A nanobody against a helical face of ZapA

One arginine stands apart in this binding site on ZapA, a cell division protein from Malikia. It sits in a loop, while the rest of the site is helical, with alanines, leucines and an isoleucine lying among polar and charged side chains.

The target sequence is: MSQRNASQKLEVQIMGQSYTLSCPEGGAAALQDAVDKVDATMCAIRDAGRIKSRDRIAVLACLNIAHELGQGQAEASHQQRLGSLLERLDQALASNDSPEPATR

The starting nanobody is: EVQLVESGGGLVEAGGSLRLSCVASGLRLKYYGVAWFRQVPGQEREFVSHISSLGRSIYYADSVKGRFTISRDNAKNAMYLQMNELKPDDTAVYYCAARALFFGNSVDPEAYDFWGQGTQVTVSS

Co-folded model of the target and the binder:
Amino acid sequence: MSQRNASQKLEVQIMGQSYTLSCPEGGAAALQDAVDKVDATMCAIRDAGRIKSRDRIAVLACLNIAHELGQGQAEASHQQRLGSLLERLDQALASNDSPEPATR
Amino acid sequence: EVQLVESGGGLVEAGGSLRLSCVASGLRLKYYGVAWFRQVPGQEREFVSHISSLGRSIYYADSVKGRFTISRDNAKNAMYLQMNELKPDDTAVYYCAARALFFGNSVDPEAYDFWGQGTQVTVSS
């Protein structure tokens, strides 16, 4: 039954490999959500077929997740600013593609 | 087996509207960035619009900004392009595309891992 300060173990699958993970009592649902996210992200990168190394796929999955996390934390103000910045960069690059980009 | 299938193309008069759909099978679009490209015979594919996996970052080519709206419905595994105020210059085959890596160049066709077969949009004057 319930144990004070007990941890529990979960067996999970991440991109075809099994892991045994520990979490505090009551934390299994959150851990499973994280596992599902990592598994799905790694599988999406594998299925794109460009990268074969498991280690590289895992690093790219971390980068994808970190990219999404940055978007969520800054969403209210940064999405507007980022769109404006990208538009200004695109405009600047289009102008600098003229025959005289180096003189600017 | 991954498939992206576009639909909703057709013939429309200038000033009209169309809504394109892209439905995926064999992958879950919520884990991909998704974009529309278009191509006129004899020309390279042209970027139209991109929407991020969470739907919170959206980018449009200058030629369509203000007239086109990209959206996604991850529960239906689908992406859409609402095209308003259509012009003859919008005539092209429209492709949906998906990319697994979020930090690449979203306007570059080589950043995309999966492509649909395309749907024709023809705008008459």
């Amino acid at each position: 039954m319930s144990q004070r300060n007990a941890s529990q173990k979960l067996e999970v699958q991440i991109m075809g490999q099994s892991y045994t993970l520990s979490c505090p009592e009551g934390g299994a649902a959150a851990l499973q959500d994280a596992v599902d996210k990592v598994d799905a992200t790694m599988c999406a990168i594998r299925d794109a077929g460009r990268i074969k190394s498991r280690d590289r796929i895992a690093v790219l999955a971390c980068l994808n997740i970190a990219h999404e996390l940055g978007q969520g934390q800054a969403e209210a103000s940064h999405q507007q600013r980022l769109g404006s910045l990208l538009e200004r960069l695109d405009q600047a690059l289009a102008s600098n593609d003229s025959p005289e980009p180096a003189t600017r | 087996e991954v498939q992206l299938v576009e639909s909703g193309g057709g013939l429309v008069e200038a000033g009209g509207s169309l809504r394109l759909s892209c439905v995926a099978s064999g992958l879950r679009l919520k884990y991909y960035g998704v974009a529309w490209f278009r191509q006129v015979p004899g020309q390279e594919r042209e970027f139209v619009s991109h929407i991020s996996s969470l739907g919170r970052s959206i980018y449009y080519a200058d030629s369509v900004k203000g007239r086109f709206t990209i959206s996604r419905d991850n529960a239906k595994n689908a992406m859409y392009l609402q095209m308003n105020e259509l012009k003859p210059d919008d005539t092209a085959v429209y492709y949906c595309a998906a990319r697994a890596l979020f930090f690449g160049n979203s306007v570059d066709p080589e950043a995309y891992d999966f492509w649909g077969q395309g749907t024709q949009v023809t705008v008459s004057s």

Residues are numbered sequentially along each chain, without an antibody numbering scheme. All structures and effects described here are computed, with each effect resting on a model's rating of the predicted interface and none on measurement.

That arginine is the target's R50. In the starting complex, the binder's third recognition loop, CDR3, meets it with a salt bridge from D113 and hydrogen bonds from the backbone of E110 and Y112. The same loop lays residues 100 to 103 across target I45, L60, L63, N64, H67 and E68. CDR1 rests on target A40 and A44, and CDR2 reaches target E68 and E75. Each candidate is made from the best design so far and compared with it.

The first candidate carries R56P in CDR2 with L101Y and A111P in CDR3, and is expected to be a much weaker binder. Beforehand, binder R56 lies against target E75, L101 against target I45 and L60, and A111 at the edge of target R50. Afterward, the model cannot place the nanobody reliably. Tyrosine may be too bulky for the leucine's place, and prolines restrict loop shape, but these effects cannot be separated.

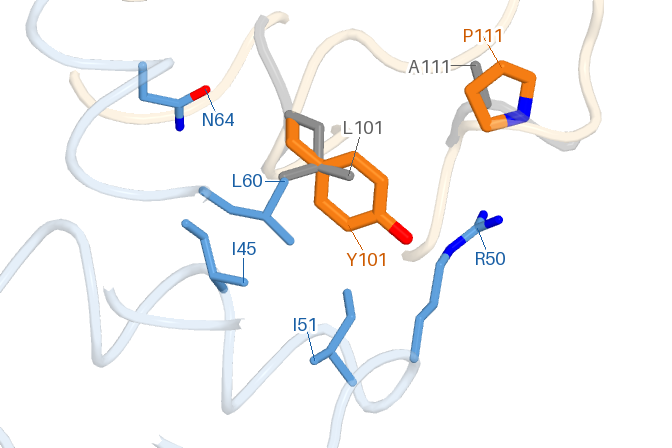
L101Y and A111P are overlaid on the earlier pose near target I45, R50 and L60, with old side chains gray, new ones orange and target residues blue. In every panel, a dashed line is a polar contact in that particular model; only those that persist from model to model count as bonds in the text.

With F103K alone, in CDR3, a much weaker binder is expected. The phenylalanine covers target L60 and L63, whereas the lysine variant has no dependable pose. The likely reason is that a charged amine gives up water when buried, and leucines offer nothing to compensate it.

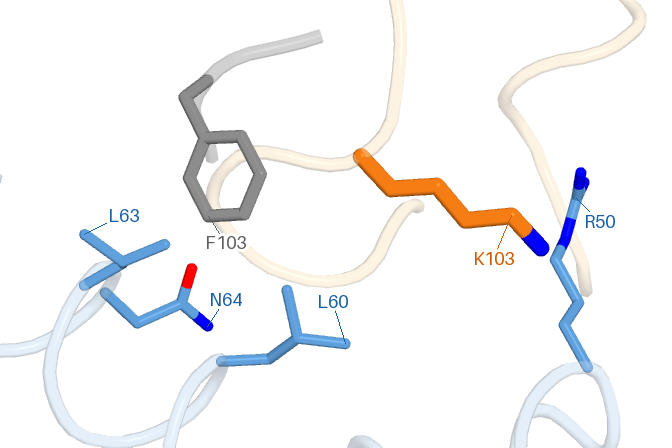
F103K is overlaid on the earlier pose beside target L60, L63 and N64.

E110D shortens an acidic side chain in CDR3, and the candidate is expected to bind about as well as the starting design. The pose shifts, yet either residue hydrogen bonds to target R50 through its backbone, which may explain why side chain length matters little. The mutation is not kept.

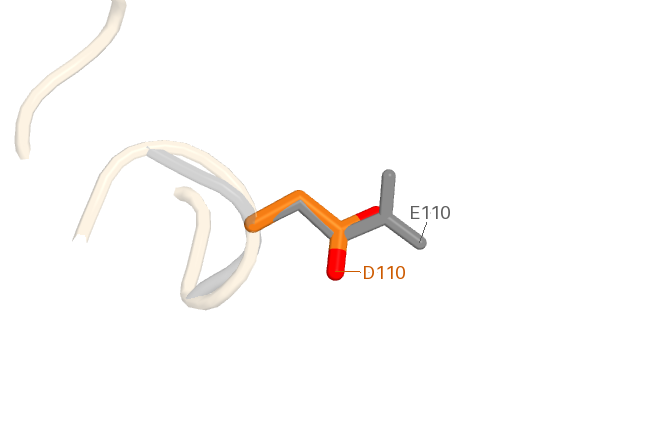
E110D is shown with the old binder overlaid on the new pose and no target residue close enough to draw.

Y31R, in CDR1, is expected to make a stronger binder. The tyrosine touches target A40, while the arginine lies along both A40 and A44, and binder F103 picks up contact with target N64. Arginine's long, flexible stem plausibly suits the flat surface that alanines leave on a helix. This candidate becomes the best design so far.

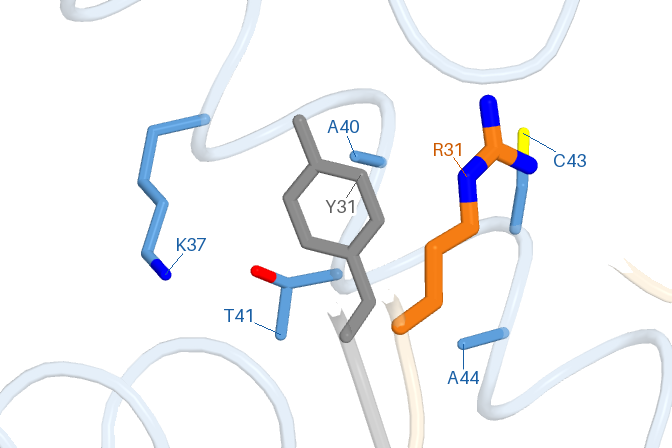
Y31R is shown beside target K37, A40, T41 and A44.

The next candidate combines S53R in CDR2 with F102T and A111N in CDR3, and its expected binding is essentially unchanged. Binder S53 now only grazes target E68, but arginine forms a salt bridge with it and a hydrogen bond to target T41. Threonine at 102 adds a hydrogen bond to target N64 while giving up the phenylalanine's contacts with target H67 and E68. Position 111 remains peripheral. Gains and losses may cancel, and the set is not kept.

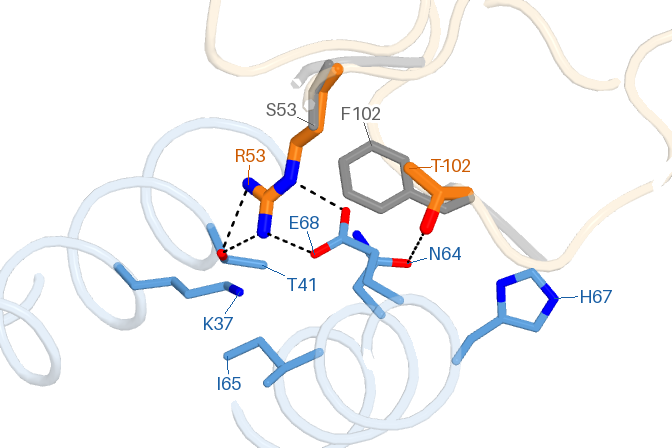
F102T and S53R are shown near target T41, N64, H67 and E68, with the old binder overlaid on the new pose.

A candidate with R31Y in CDR1 and R99Q in CDR3 is expected to be a weaker binder. Restoring tyrosine forfeits that position's contact with target A44, and neither residue at 99 engages the target steadily. In the shifted pose, CDR2 gains hydrogen bonds to target E68, but binder Y32 loses its bond to the backbone of target A44 and binder F114 leaves target A48. The result fits a preference for arginine at 31, although R99Q may contribute.

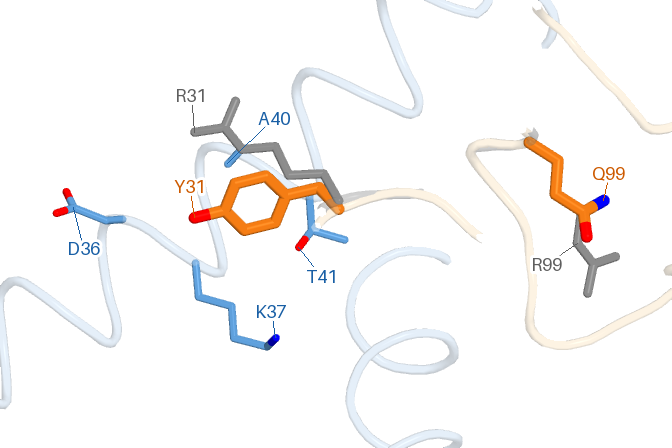
R31Y and R99Q are shown near target K37, A40 and T41, with the old binder overlaid on the new pose.

S53R, F102L and A111N together are expected to give a stronger binder. The pose shifts, and binder R53 bridges to target E68 despite lying near the like charge of target K37. Leucine at 102 keeps the phenylalanine's backbone bonds to target N64 and H67 and its packing against N64 and E68, while N111 still only skims target R50. Only position 102 distinguishes this candidate from the threonine version, so leucine is favored over threonine, perhaps for its longer nonpolar reach. The gain over the parent belongs to the whole set, which is carried forward.

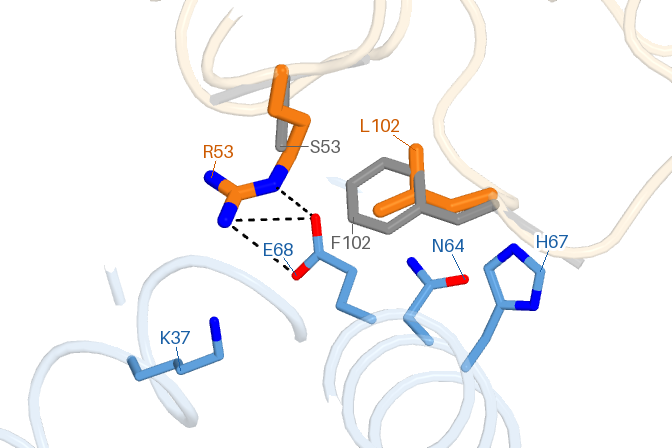
F102L and S53R are shown with target K37, N64, H67 and E68.

Three CDR3 mutations, A100F, E110W and D113N, yield what is expected to be a far weaker binder. In the parent, binder A100 fits against target I45 and bonds through its backbone to target N64, while binder E110 and D113 hold target R50. No reliable pose remains. A ring at 100 could crowd the helix, asparagine cannot form the salt bridge, and tryptophan adds further bulk.

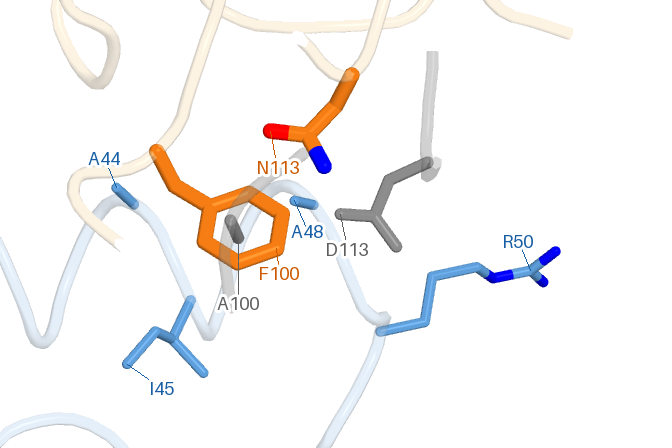
A100F and D113N are shown with target A44, I45, A48 and R50.

The candidate with R53A, L102A and F103Y is expected to be a much weaker binder. Alanine at 53 loses the salt bridge to target E68, and alanine at 102 keeps its backbone bonds but no longer packs against E68. Tyrosine at 103 retains target L63 and H67 but loses N64. Contact thins along one target helix, probably at a cumulative cost.

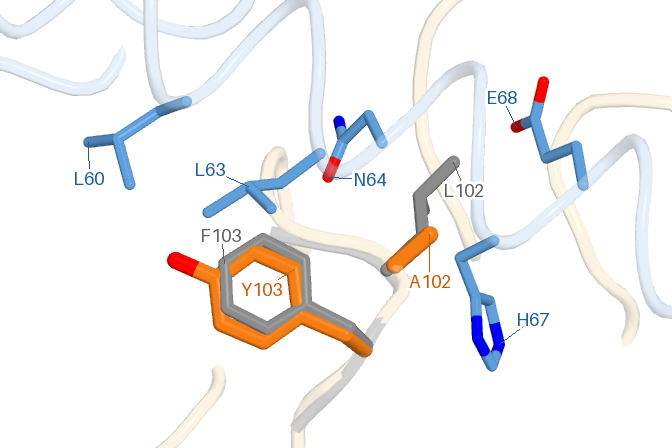
L102A and F103Y are shown with target L63, N64, H67 and E68.

For L54I in CDR2 with A100R and Y112G in CDR3, the expectation is a far weaker binder. Binder L54 has no steady partner beforehand, but A100 adjoins target I45 and the backbone of Y112 bonds to target R50. The variant cannot be placed with confidence. Arginine may overfill the alanine's space, and glycine may loosen the loop that presents backbone to R50.

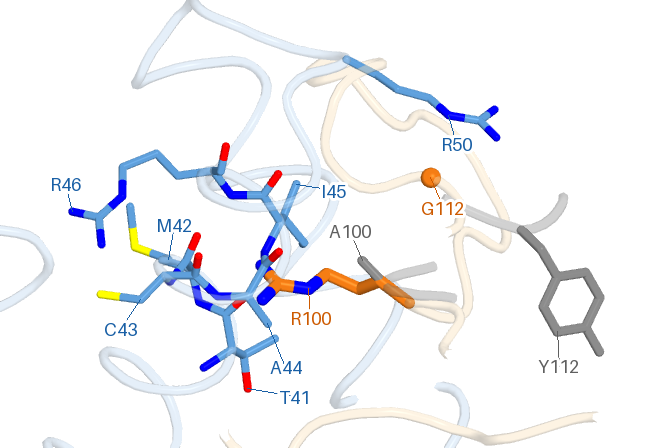
A100R and Y112G are overlaid on the earlier pose near target A44, I45 and R50.

V107R, in CDR3, is expected to be a binder of about the same strength. Neither valine nor arginine makes lasting contact with the target, which probably accounts for the tolerance. Binder R31 slips off target A44 without evident cost, so that contact alone need not decide an outcome. The mutation is set aside.

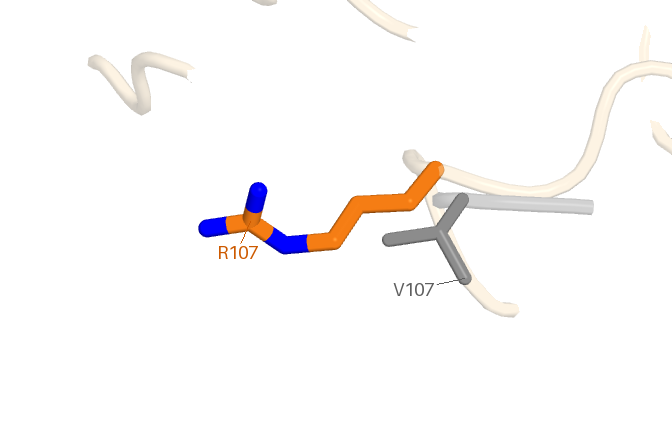
V107R is shown with no target residue close enough to draw.

Combining L54N, N111E and F114R is expected to produce a much weaker binder. Position 54 stays out of steady contact, and 111 stays at the fringe of target R50. At 114, in CDR3, phenylalanine's packing on target A48 gives way to a hydrogen bond from arginine to the backbone of target D47. The pose shifts, and binder R31 and Y32 lose contacts with target A44. An exposed hydrogen bond may be poor payment for nonpolar cover, though F114R is not tested alone.

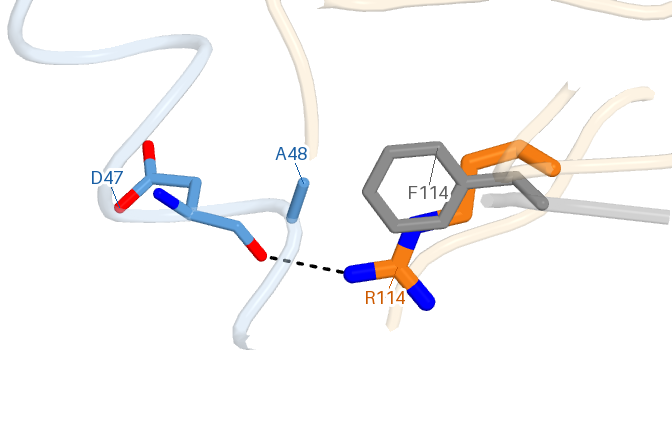
F114R is shown beside target D47 and A48.

With L101R and D113E, both in CDR3, a far weaker binder is expected. The parent's leucine covers target I45 and L60, and its aspartate touches target A48 while pairing with R50. The variant has no convincing pose. Charge on the nonpolar patch is a likely cause, and glutamate, though still acidic, may be too long for the original geometry.

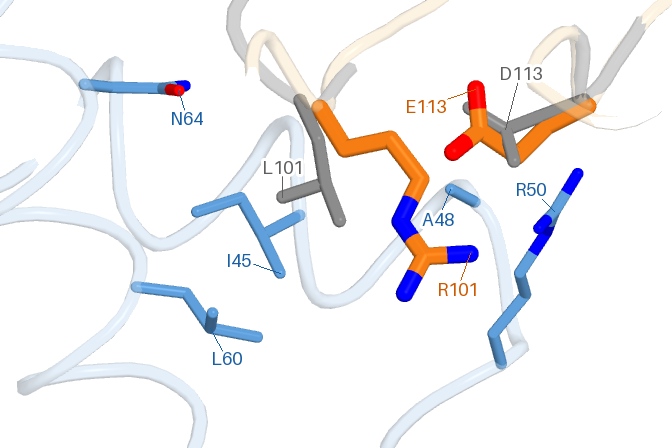
L101R and D113E are overlaid on the earlier pose near target I45, A48, R50 and L60.

L54I, F103L and Y112F make a candidate that is expected to be a weaker binder. In a shifted pose, binder I54 just brushes target E68, and F112 preserves the tyrosine's backbone bond to target R50. Leucine at 103 holds target L63 and H67 but loses N64. It may preserve the nonpolar character without filling the space of the ring, although the other mutations could share the cost.

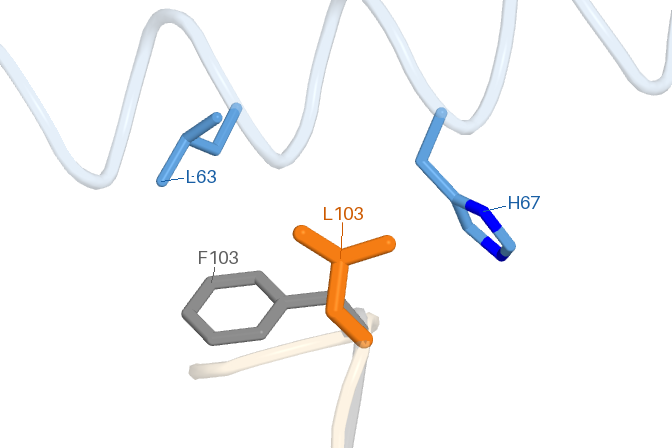
F103L is shown near target L63 and H67, with the old binder overlaid on the new pose.

S57Y in CDR2 and G104L in CDR3 are expected to give a stronger binder. The serine scarcely reaches target Q71, whereas tyrosine packs against Q71 and E75 and hydrogen bonds to the backbone of Q71. A ring with a hydroxyl suits long polar residues, since it can rest on their stems and still make a polar bond. Position 104 has no steady target contact before or after, so the contacts point to S57Y, though leucine could help by shaping the loop. Both mutations enter the best design so far.

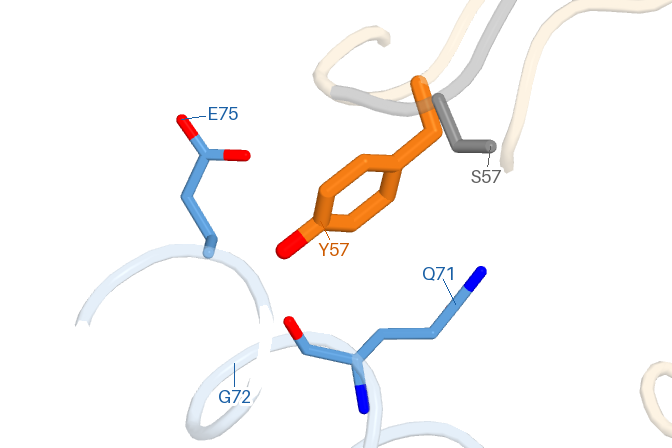
S57Y is shown with target Q71, G72 and E75.

The candidate bearing A100V, L102P and D108S, all in CDR3, is expected to be a much weaker binder. Binder A100 and L102 previously bond to target N64 through their backbones, while D108 has no regular partner. The model now finds no trustworthy pose. Proline lacks a backbone NH and could disrupt this bonding, and branched valine may crowd target I45.

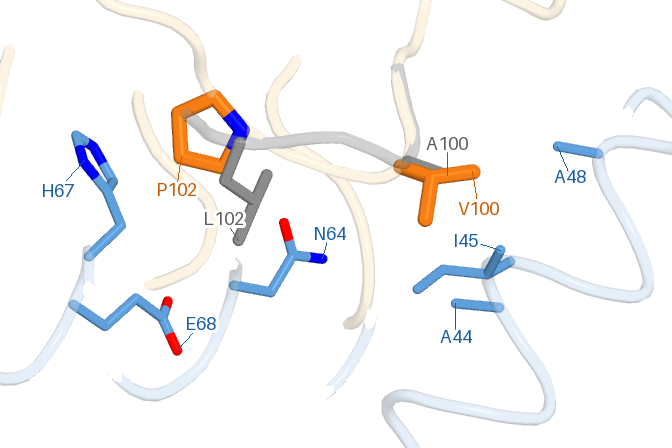
L102P and A100V are overlaid on the earlier pose near target I45, N64 and H67.

A far weaker binder is expected from F103D, Y112F and D113T. Binder F103 by now spans target L60, L63, N64 and H67, and binder Y112 and D113 engage target R50. The variant has no reliable placement. Y112F has already proved compatible with its backbone bond, so suspicion falls on placing an acid against leucines and removing the acid that pairs with R50.

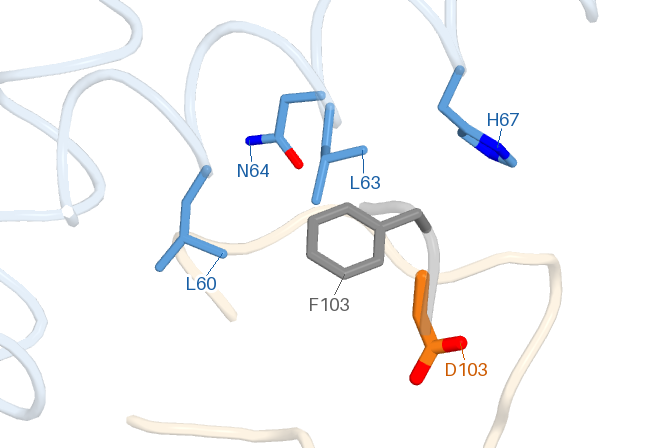
F103D is overlaid on the earlier pose among target L60, L63, N64 and H67.

R31I alone is expected to be a weaker binder. Isoleucine touches target A40 and A44 just as arginine does, so that packing does not explain the difference. Binder Y57 gains a hydrogen bond to target E75, but binder Y32 loses its bond to the backbone of target A44. Arginine may accommodate the neighboring tyrosine better than a branched side chain can.

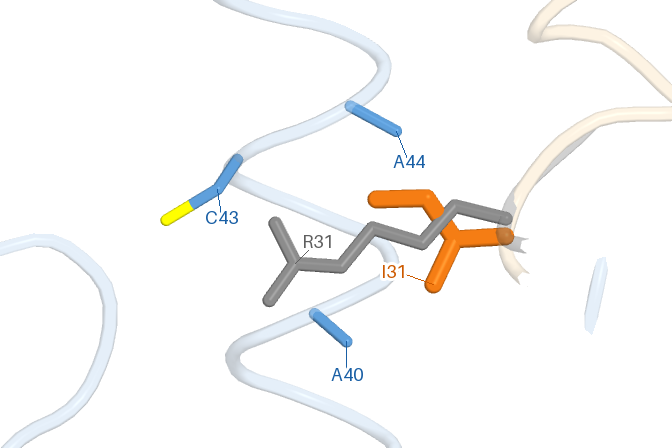
R31I is shown beside target A40, C43 and A44.

With R53Y, N111Q and D113I, the candidate is expected to be a much weaker binder. The parent has salt bridges from binder R53 to target E68 and from binder D113 to target R50, with N111 contributing little direct contact. Neither replacement at 53 or 113 is charged, and no well-defined pose emerges. Losing both ion pairs is a plausible cause.

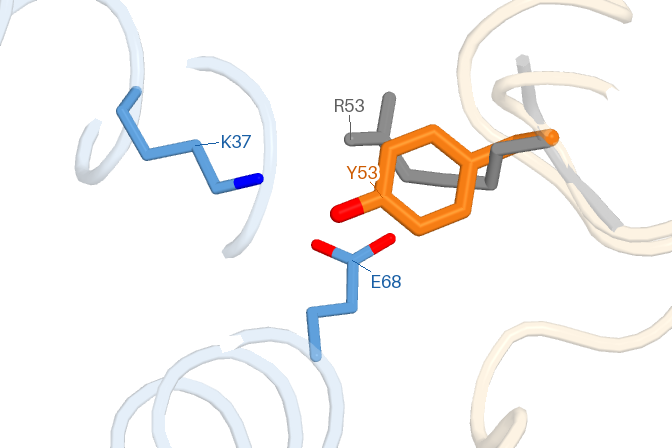
R53Y is overlaid on the earlier pose near target K37 and E68.

The best design overall carries Y31R, S53R, S57Y, F102L, G104L and A111N. It has a confidently predicted interface and is expected to be a much stronger binder than the starting nanobody.

Its sequence is: EVQLVESGGGLVEAGGSLRLSCVASGLRLKRYGVAWFRQVPGQEREFVSHISRLGRYIYYADSVKGRFTISRDNAKNAMYLQMNELKPDDTAVYYCAARALLFLNSVDPENYDFWGQGTQVTVSS

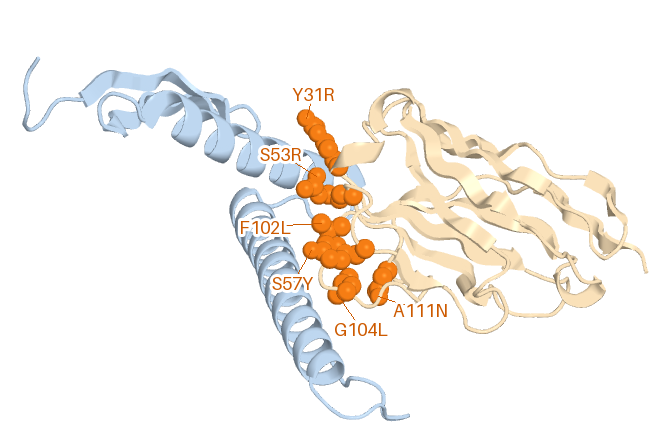
The whole final complex shows the target in pale blue and the binder in pale orange, with side chains that differ from the start as orange spheres.

For this target, the predictions favor a nonpolar CDR3 core: a small alanine at 100 against target I45, leucine at 101 over target I45 and L60, leucine at 102 with its backbone bonded to target N64 and H67, and phenylalanine at 103 over target L60 and L63. Beside the core, they favor aspartate at 113 and backbone bonds from 110 and 112 to hold target R50, with phenylalanine at 114 on target A48. Around the rim, they favor arginine at 31 and tyrosine at 32 along the helix bearing target A40 and A44, arginine at 53 facing target E68, and tyrosine at 57 against target Q71 and E75.

The predictions argue most directly against lysine at 103, and against tyrosine or isoleucine in place of arginine at 31. They also disfavor added bulk at 100, charge or a ring at 101, proline at 102, an acid at 103 and replacement of the aspartate at 113, although these warnings come from combined mutations. Positions 107 and 110 each tolerate a substitution, so side chains that make no steady contact of their own appear to leave the most freedom.